Researcher: The target is a Roadblock/LAMTOR2 domain-containing protein, and the site spans strands, helices and the loops between them. The binder is a nanobody, numbered sequentially rather than by an antibody scheme.

Target: MAQIDELIKEFSEQVEQILVTSIINLEDGTPMAGFTSDEDLDINIPVAYFSEVARRTLSALEASEMGEFQDMVMSTDQYYVLMRVIPGGSYVHFLAITTKGNWGIAKILMKKYAEKFAEALP

Starting binder: DVQLVESGGGLVHPGGSLRLSCAASGRTFSIYNMGWFRQAPGKDREFVAAIFLSSGSTYYADSVQGRFTISRDNDKNSVYLQMNSLKPEDTAVYYCAARRRYYWGTTASGYDYWGRGTQVTVSS

Predicted complex (target, then binder):
Amino acid sequence: MAQIDELIKEFSEQVEQILVTSIINLEDGTPMAGFTSDEDLDINIPVAYFSEVARRTLSALEASEMGEFQDMVMSTDQYYVLMRVIPGGSYVHFLAITTKGNWGIAKILMKKYAEKFAEALP
Amino acid sequence: DVQLVESGGGLVHPGGSLRLSCAASGRTFSIYNMGWFRQAPGKDREFVAAIFLSSGSTYYADSVQGRFTISRDNDKNSVYLQMNSLKPEDTAVYYCAARRRYYWGTTASGYDYWGRGTQVTVSS
Repeated sequence: MAQIDELIKEFSEQVEQILVTSIINLEDGTPMAGFTSDEDLDINIPVAYFSEVARRTLSALEASEMGEFQDMVMSTDQYYVLMRVIPGGSYVHFLAITTKGNWGIAKILMKKYAEKFAEALP
Repeated sequence: DVQLVESGGGLVHPGGSLRLSCAASGRTFSIYNMGWFRQAPGKDREFVAAIFLSSGSTYYADSVQGRFTISRDNDKNSVYLQMNSLKPEDTAVYYCAARRRYYWGTTASGYDYWGRGTQVTVSS
């Protein structure tokens, strides 16, 4: 069984234009593992804020009866921010890439790794 | 490269307290994420606590939450572990560890730099 740290490293090496990625515990916002291409970026900072976005998205979908949270893509003038709920529903995979990257390819890669992450998490 | 030296271990009765220190030398302290791990006889190293040195955010193993506090002093290039309400099951060699802040995790295999360890013994 591959360790979560090894999976993050493998994933990050395949993603073009990556800024930051992490596996976040949705209950308490804990970064279980993560990578950033920017030595000056603390991974925990975007994790803290985007874990709240993920929790609010869950609440909105439940309240509006729009189905299960699977993934989302948010565009800014500098980044694409992606999130995908890990099978089991307790964790979310967070990723930010620059707008020079392809968010469609990134989304496919996140889906490819989702079961592997689920197997490596408690 | 960074060199890590732990201190502050010792023998203490159950319910007592100890404060471990980890002094870092070499490269700029804040380019690392740092943590404490421990290894009891016959067991694997296990995560105790970790800190993002730049932001000061802290994370703990469930077994020590509420009893142990990790902290930093960036001016002294040091990380500390305040251990309160110690129990016999806390007996272990305690290791300070560091990894470059490109990565974050609570798994021992992800850390590249290790101190020699300091013994903590909790017994009657």

Modeller: All structures and binding changes here are computed, and none is confirmed by measurement. Initially, the binder's CDR2 lies against target Pro31, Asp42 and Asn44, while CDR3 pairs with a target strand at Gly34 and Thr36 and forms salt bridges with Asp5 and Glu39.

Researcher: How do S57W and Y59E, both in CDR2, change affinity?

Modeller: They probably lower it greatly. Ser57 hydrogen-bonds to target Asn44, and Tyr59 rests on target Thr30 and Pro31. Added bulk at one and a charge replacing the ring at the other may both fit poorly; no reliable pose emerges.

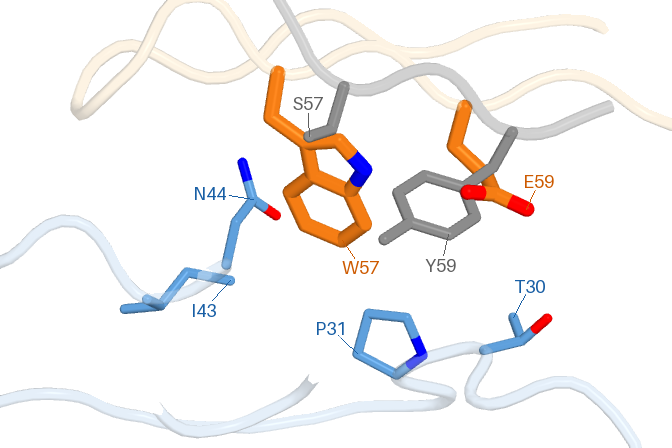
Y59E and S57W near target Thr30, Pro31 and Asn44, with old side chains gray, new ones orange and target residues blue. Each close-up shows one of several predicted models, with close polar atoms joined by dashes; the text follows the consensus of the predictions, so the two can differ.

Researcher: Do I31H in CDR1 and Y59T compromise recognition?

Modeller: Yes, severely, the prediction says. Binder Ile31 only grazes target Glu39, while threonine is probably too short to cover Thr30 and Pro31 as Tyr59 does. The variant cannot be placed with confidence.

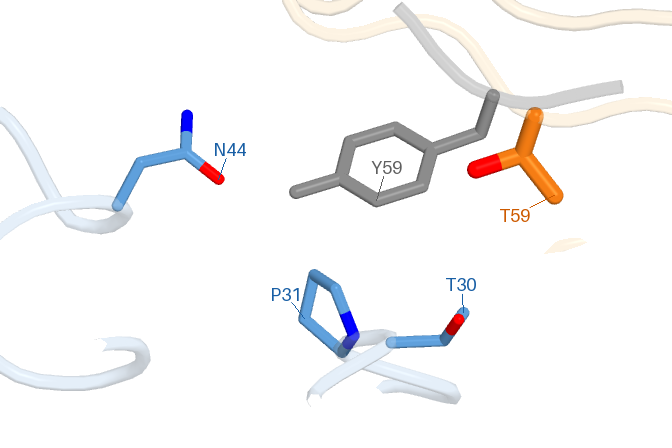
Y59T beside target Thr30, Pro31 and Asn44.

Researcher: Do R101A and Y102F in CDR3 bring stronger binding?

Modeller: No, predicted binding weakens sharply. Arg101 and Tyr102 both lie against target Glu39 and hydrogen-bond to it. Losing the arginine side chain and the tyrosine hydroxyl may loosen that hold, though the pose is too uncertain to tell.

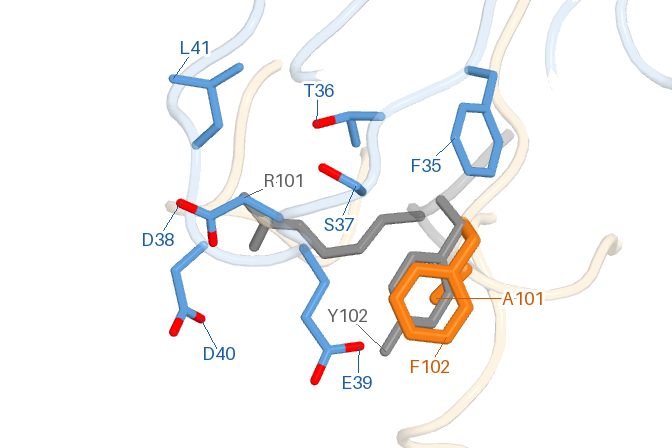
Y102F and R101A near target Thr36, Ser37 and Glu39.

Researcher: True or false: Y59F with W104F in CDR3 changes binding very little.

Modeller: False; predicted binding improves, making this the running best. Trp104 touches target Pro31 and Ala33 and hydrogen-bonds to the Pro31 backbone. Phe104 gives up that bond, keeps the backbone pairing with Gly34, and nestles among Val20, Ser22, Pro31, Phe35, Thr36 and Ile43. Phe59 retains Pro31. The fuller packing may explain the gain, but the pose also shifts, rearranging CDR2's hydrogen bonds and bringing binder Asp62 near the like-charged target Asp28.

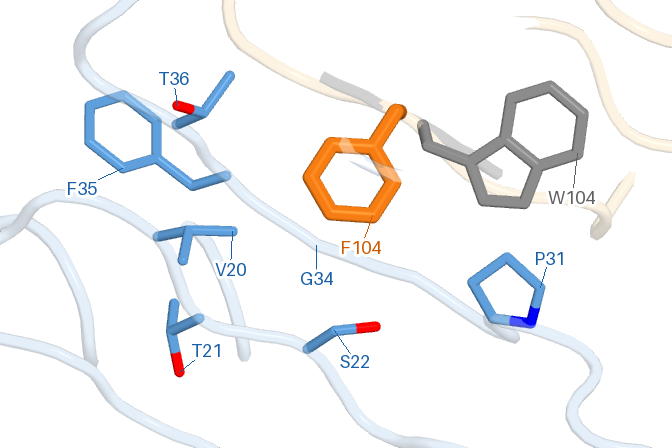
W104F among target Val20, Ser22, Pro31, Gly34 and Phe35.

Researcher: Do F52Q in CDR2 and F104S strengthen binding?

Modeller: No, it is expected to get much weaker, and no dependable pose is found. Phe52 leans on target Ile43, and Phe104 fills the largely nonpolar pocket beside it. Polar replacements would presumably leave both surfaces poorly covered.

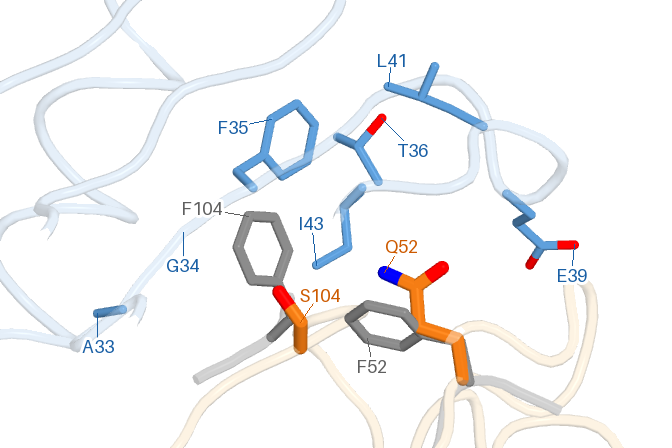
F104S and F52Q, laid onto the earlier pose, near target Gly34, Phe35 and Ile43.

Researcher: What do F52W and its neighbour L53G do to affinity?

Modeller: They probably raise it, and both join the running best. Trp52 keeps target Ile43 and also reaches Pro31. Leu53 has no lasting contact, and Gly53 just brushes target Glu39. Binder Ser55 gains a hydrogen bond to the target's Leu41 backbone, and binder Tyr103 meets target Ile8. The broader ring or a more flexible loop could be responsible.

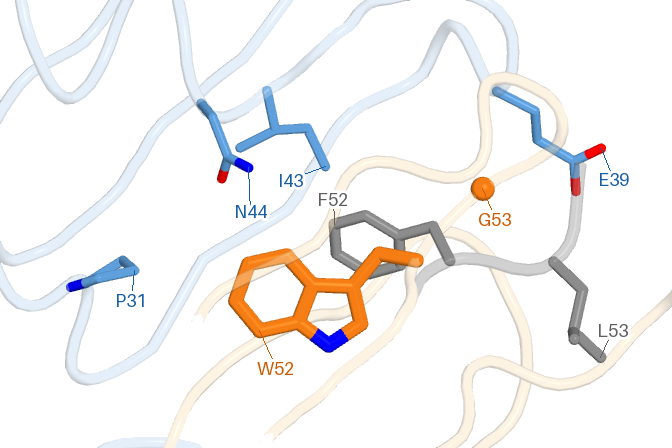
F52W and L53G near target Pro31, Glu39 and Ile43.

Researcher: Does recognition suffer with F104W and T107S in CDR3?

Modeller: Yes, it is predicted to suffer. Trp104 occupies the pocket and hydrogen-bonds to target Ser22, but loses Pro31. Thr107 packs against target Ile4 and Met32 and hydrogen-bonds to Asp5, whereas serine, lacking the methyl, only skims them. Several CDR2 hydrogen bonds also go, so tryptophan cannot be blamed alone.

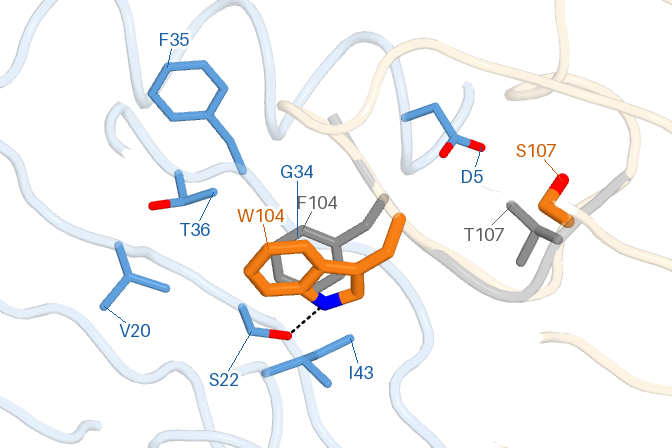
F104W and T107S near target Asp5, Val20, Ser22 and Ile43.

Researcher: Do F104L and T107R bind more strongly than the running best?

Modeller: No, modelled binding falls steeply, with no trustworthy pose. Leucine may fill the pocket less well than a flat ring. Arginine could in principle pair with target Asp5, but may be too long for threonine's place against Ile4 and Met32.

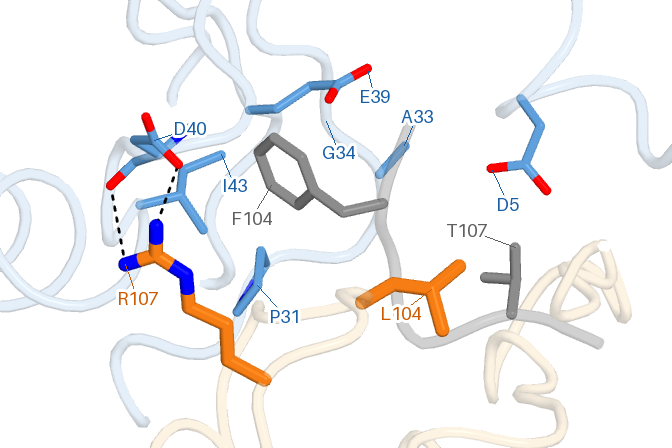
F104L and T107R near target Asp5, Pro31, Gly34 and Ile43.

Researcher: True or false: W52I with R99V in CDR3 makes little difference.

Modeller: False; computed binding improves, and both swaps are carried forward. Ile52 keeps target Ile43 but releases Pro31. Val99 gives up arginine's salt bridge with target Asp5 and has no regular contact. Meanwhile binder Arg100 gains a salt bridge with target Glu39 and binder Phe59 reaches target Val47, although CDR2 loses hydrogen bonds. With such mixed changes, the contacts do not clearly explain the gain.

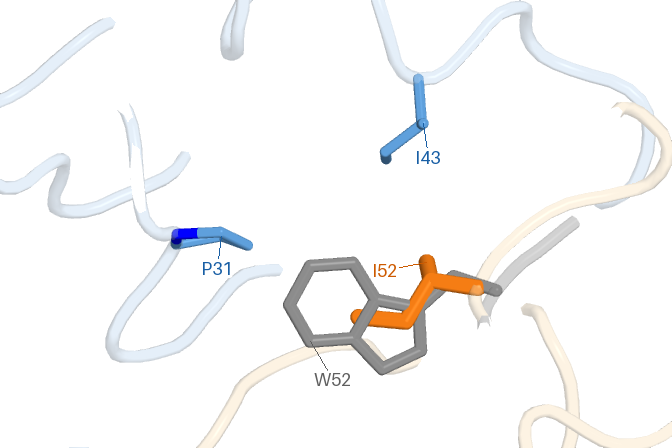
W52I beside target Pro31 and Ile43, with the old binder laid onto the new pose.

Researcher: Do Y102R and F104Y strengthen binding?

Modeller: No, predicted binding gets weaker. Arg102 forms a salt bridge with target Glu39 but loses tyrosine's contact with Ser37. Tyr104 hydrogen-bonds to the target's Thr21 backbone but loses Thr36. The new polar bonds may not repay the lost packing and the cost of shedding water.

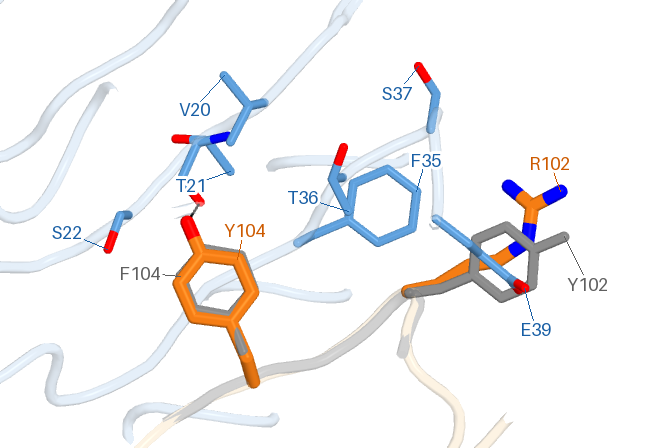
F104Y and Y102R near target Thr21, Thr36, Ser37 and Glu39.

Researcher: How does affinity respond to S54D in CDR2 and T106M in CDR3?

Modeller: It probably drops a long way. Ser54 hardly meets target Asp40, but aspartate puts a like charge beside it. Thr106 hydrogen-bonds to the target backbone at Pro31 and Met32; methionine still packs there but keeps only the Met32 bond. Repulsion and lost hydrogen bonds may both contribute.

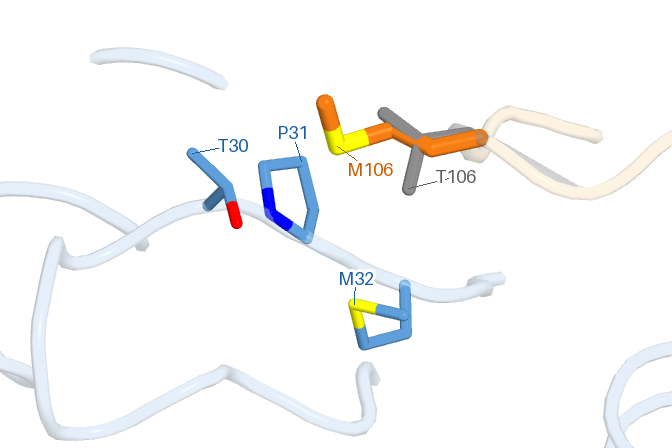
T106M beside target Thr30, Pro31 and Met32.

Researcher: Do I52P and Y103T, in CDR2 and CDR3, compromise recognition?

Modeller: Yes, heavily in the model, which settles on no clear pose. Ile52 contacts target Ile43, and Tyr103 lies against target Phe35. Proline may distort CDR2, and threonine offers far less surface than a ring.

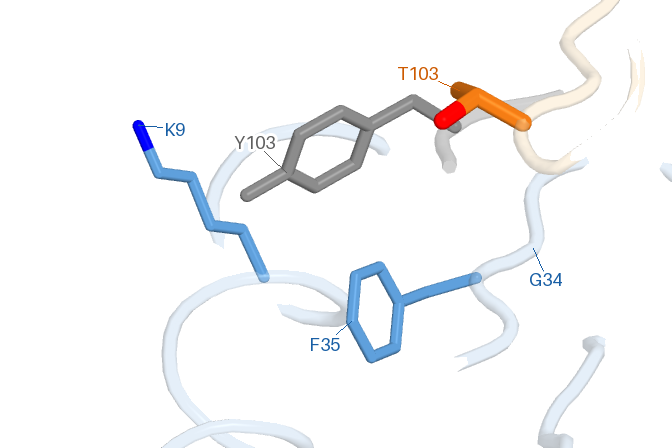
Y103T near target Lys9, Gly34 and Phe35.

Researcher: Does stronger binding result from F59Y with G110S in CDR3?

Modeller: No, binding is expected to weaken. Tyr59 keeps target Thr30 and Pro31 and hydrogen-bonds to Asn44, but loses Val47. Gly110's backbone hydrogen bond to target Asp5 disappears with serine, as does binder Thr107's bond to that residue. A side chain at 110 may crowd this corner, and new CDR2 hydrogen bonds apparently fail to compensate.

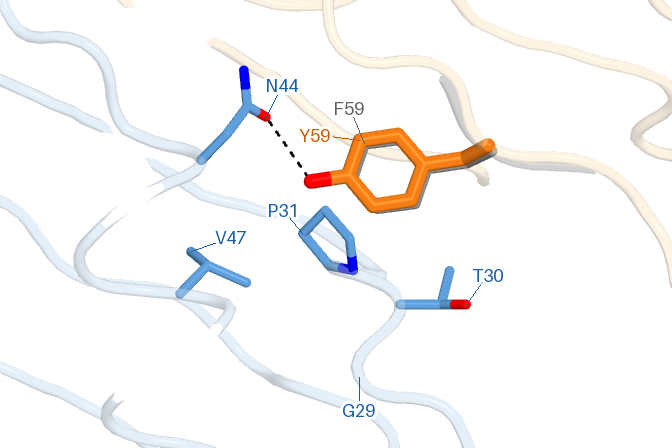
F59Y near target Thr30, Pro31, Asn44 and Val47.

Researcher: True or false: F59I with Y102D leaves binding much the same.

Modeller: False; predicted binding deteriorates greatly. Ile59 keeps target Pro31 but loses Thr30 and Val47. Asp102 preserves the backbone pairing with target Thr36 but loses Ser37 and Glu39, and binder Arg100's salt bridge goes too. An acid plausibly suits this acidic loop poorly.

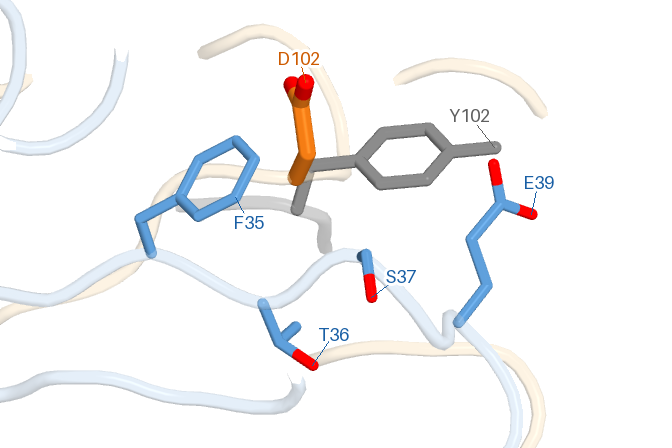
Y102D near target Phe35, Thr36, Ser37 and Glu39.

Researcher: Is binding strengthened by R100Y and Y102N in CDR3?

Modeller: No, it becomes far weaker in the prediction. Tyr100 has no stable contact to replace arginine's salt bridge with target Glu39, although binder Arg101 takes up that pairing. Asn102 adds a hydrogen bond to the target's Thr36 backbone but no longer covers Ser37 and Glu39. Binder Phe59 also slips off target Thr30 and Val47, so lost packing may matter more than charge.

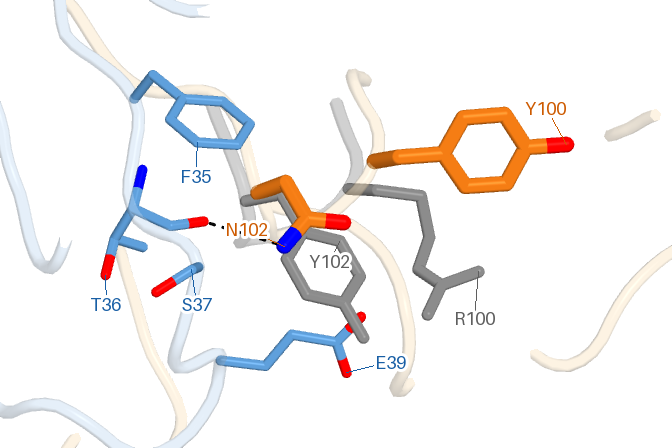
Y102N and R100Y near target Thr36, Ser37 and Glu39.

Researcher: How do S57M and R101S change affinity?

Modeller: They probably reduce it drastically, and the pose is unresolved. Ser57 lightly touches target Ile43 and Asn44, where methionine may lack room. Arg101 lies along target Glu39, and serine supplies neither its reach nor its charge.

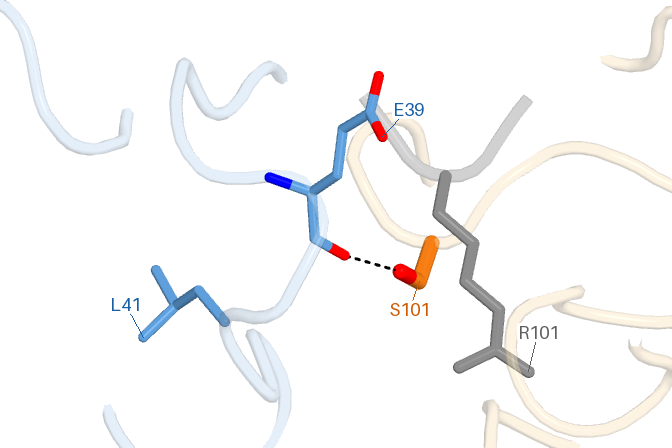
R101S near target Glu39 and Leu41.

Researcher: Is recognition compromised by T106D and G110S?

Modeller: Yes, predicted recognition is badly impaired, with no credible placement. Aspartate cannot donate a hydrogen bond to the target's Pro31 backbone as threonine's hydroxyl can, and serine may again disturb Gly110's bond to target Asp5.

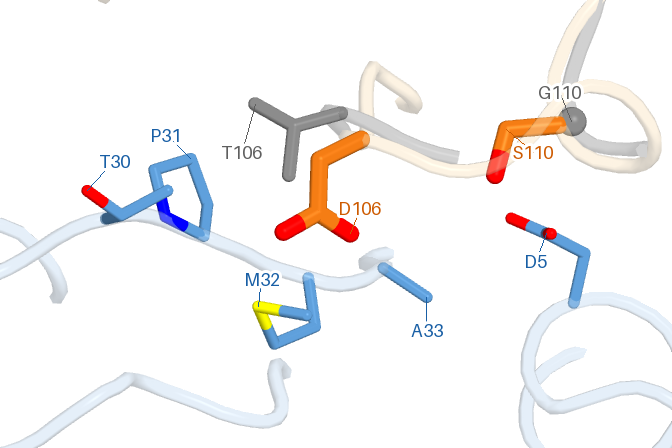
T106D and G110S, laid onto the earlier pose, near target Asp5, Pro31 and Met32.

Researcher: Which design is best overall?

Modeller: The one carrying F52I, L53G, Y59F, R99V and W104F. It is predicted to bind far better than the start, with a confidently modelled interface.

Final binder: DVQLVESGGGLVHPGGSLRLSCAASGRTFSIYNMGWFRQAPGKDREFVAAIIGSSGSTFYADSVQGRFTISRDNDKNSVYLQMNSLKPEDTAVYYCAAVRRYYFGTTASGYDYWGRGTQVTVSS

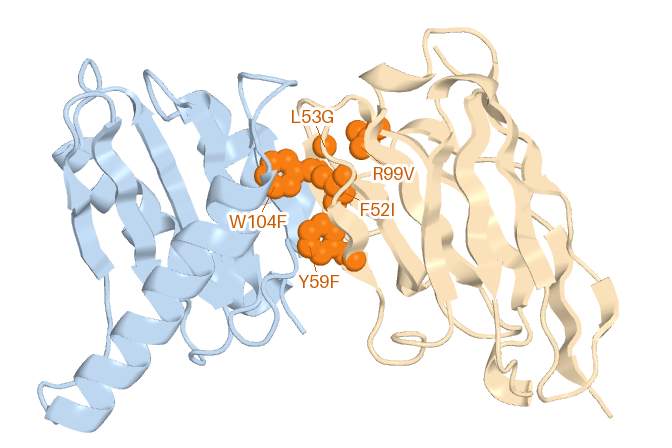
The whole final complex, with the target pale blue, the binder pale orange and side chains that differ from the start as orange spheres.

Researcher: What does this target want from a binder?

Modeller: Since swaps come in pairs, each preference is an inference. The predictions favor a CDR3 whose backbone pairs with target Met32, Gly34 and Thr36, with phenylalanine at binder position 104 filling the pocket by target Val20, Phe35 and Ile43. They favor tyrosines at 102 and 103 against the target's strand, and arginines at 100 and 101 facing its Glu39. Threonines at 106 and 107 combine packing with hydrogen bonds, while Thr107, Ser109 and Gly110 together hold target Asp5.

In CDR2, they favor a hydrophobic side chain at 52 against target Ile43, and phenylalanine at 59 across target Thr30, Pro31 and Val47. They disfavor acids near the target's Glu39 and Asp40, bulk at binder position 57, a side chain at 110, and trading the rings at 59, 102, 103 or 104 for smaller residues, even when that adds a hydrogen bond.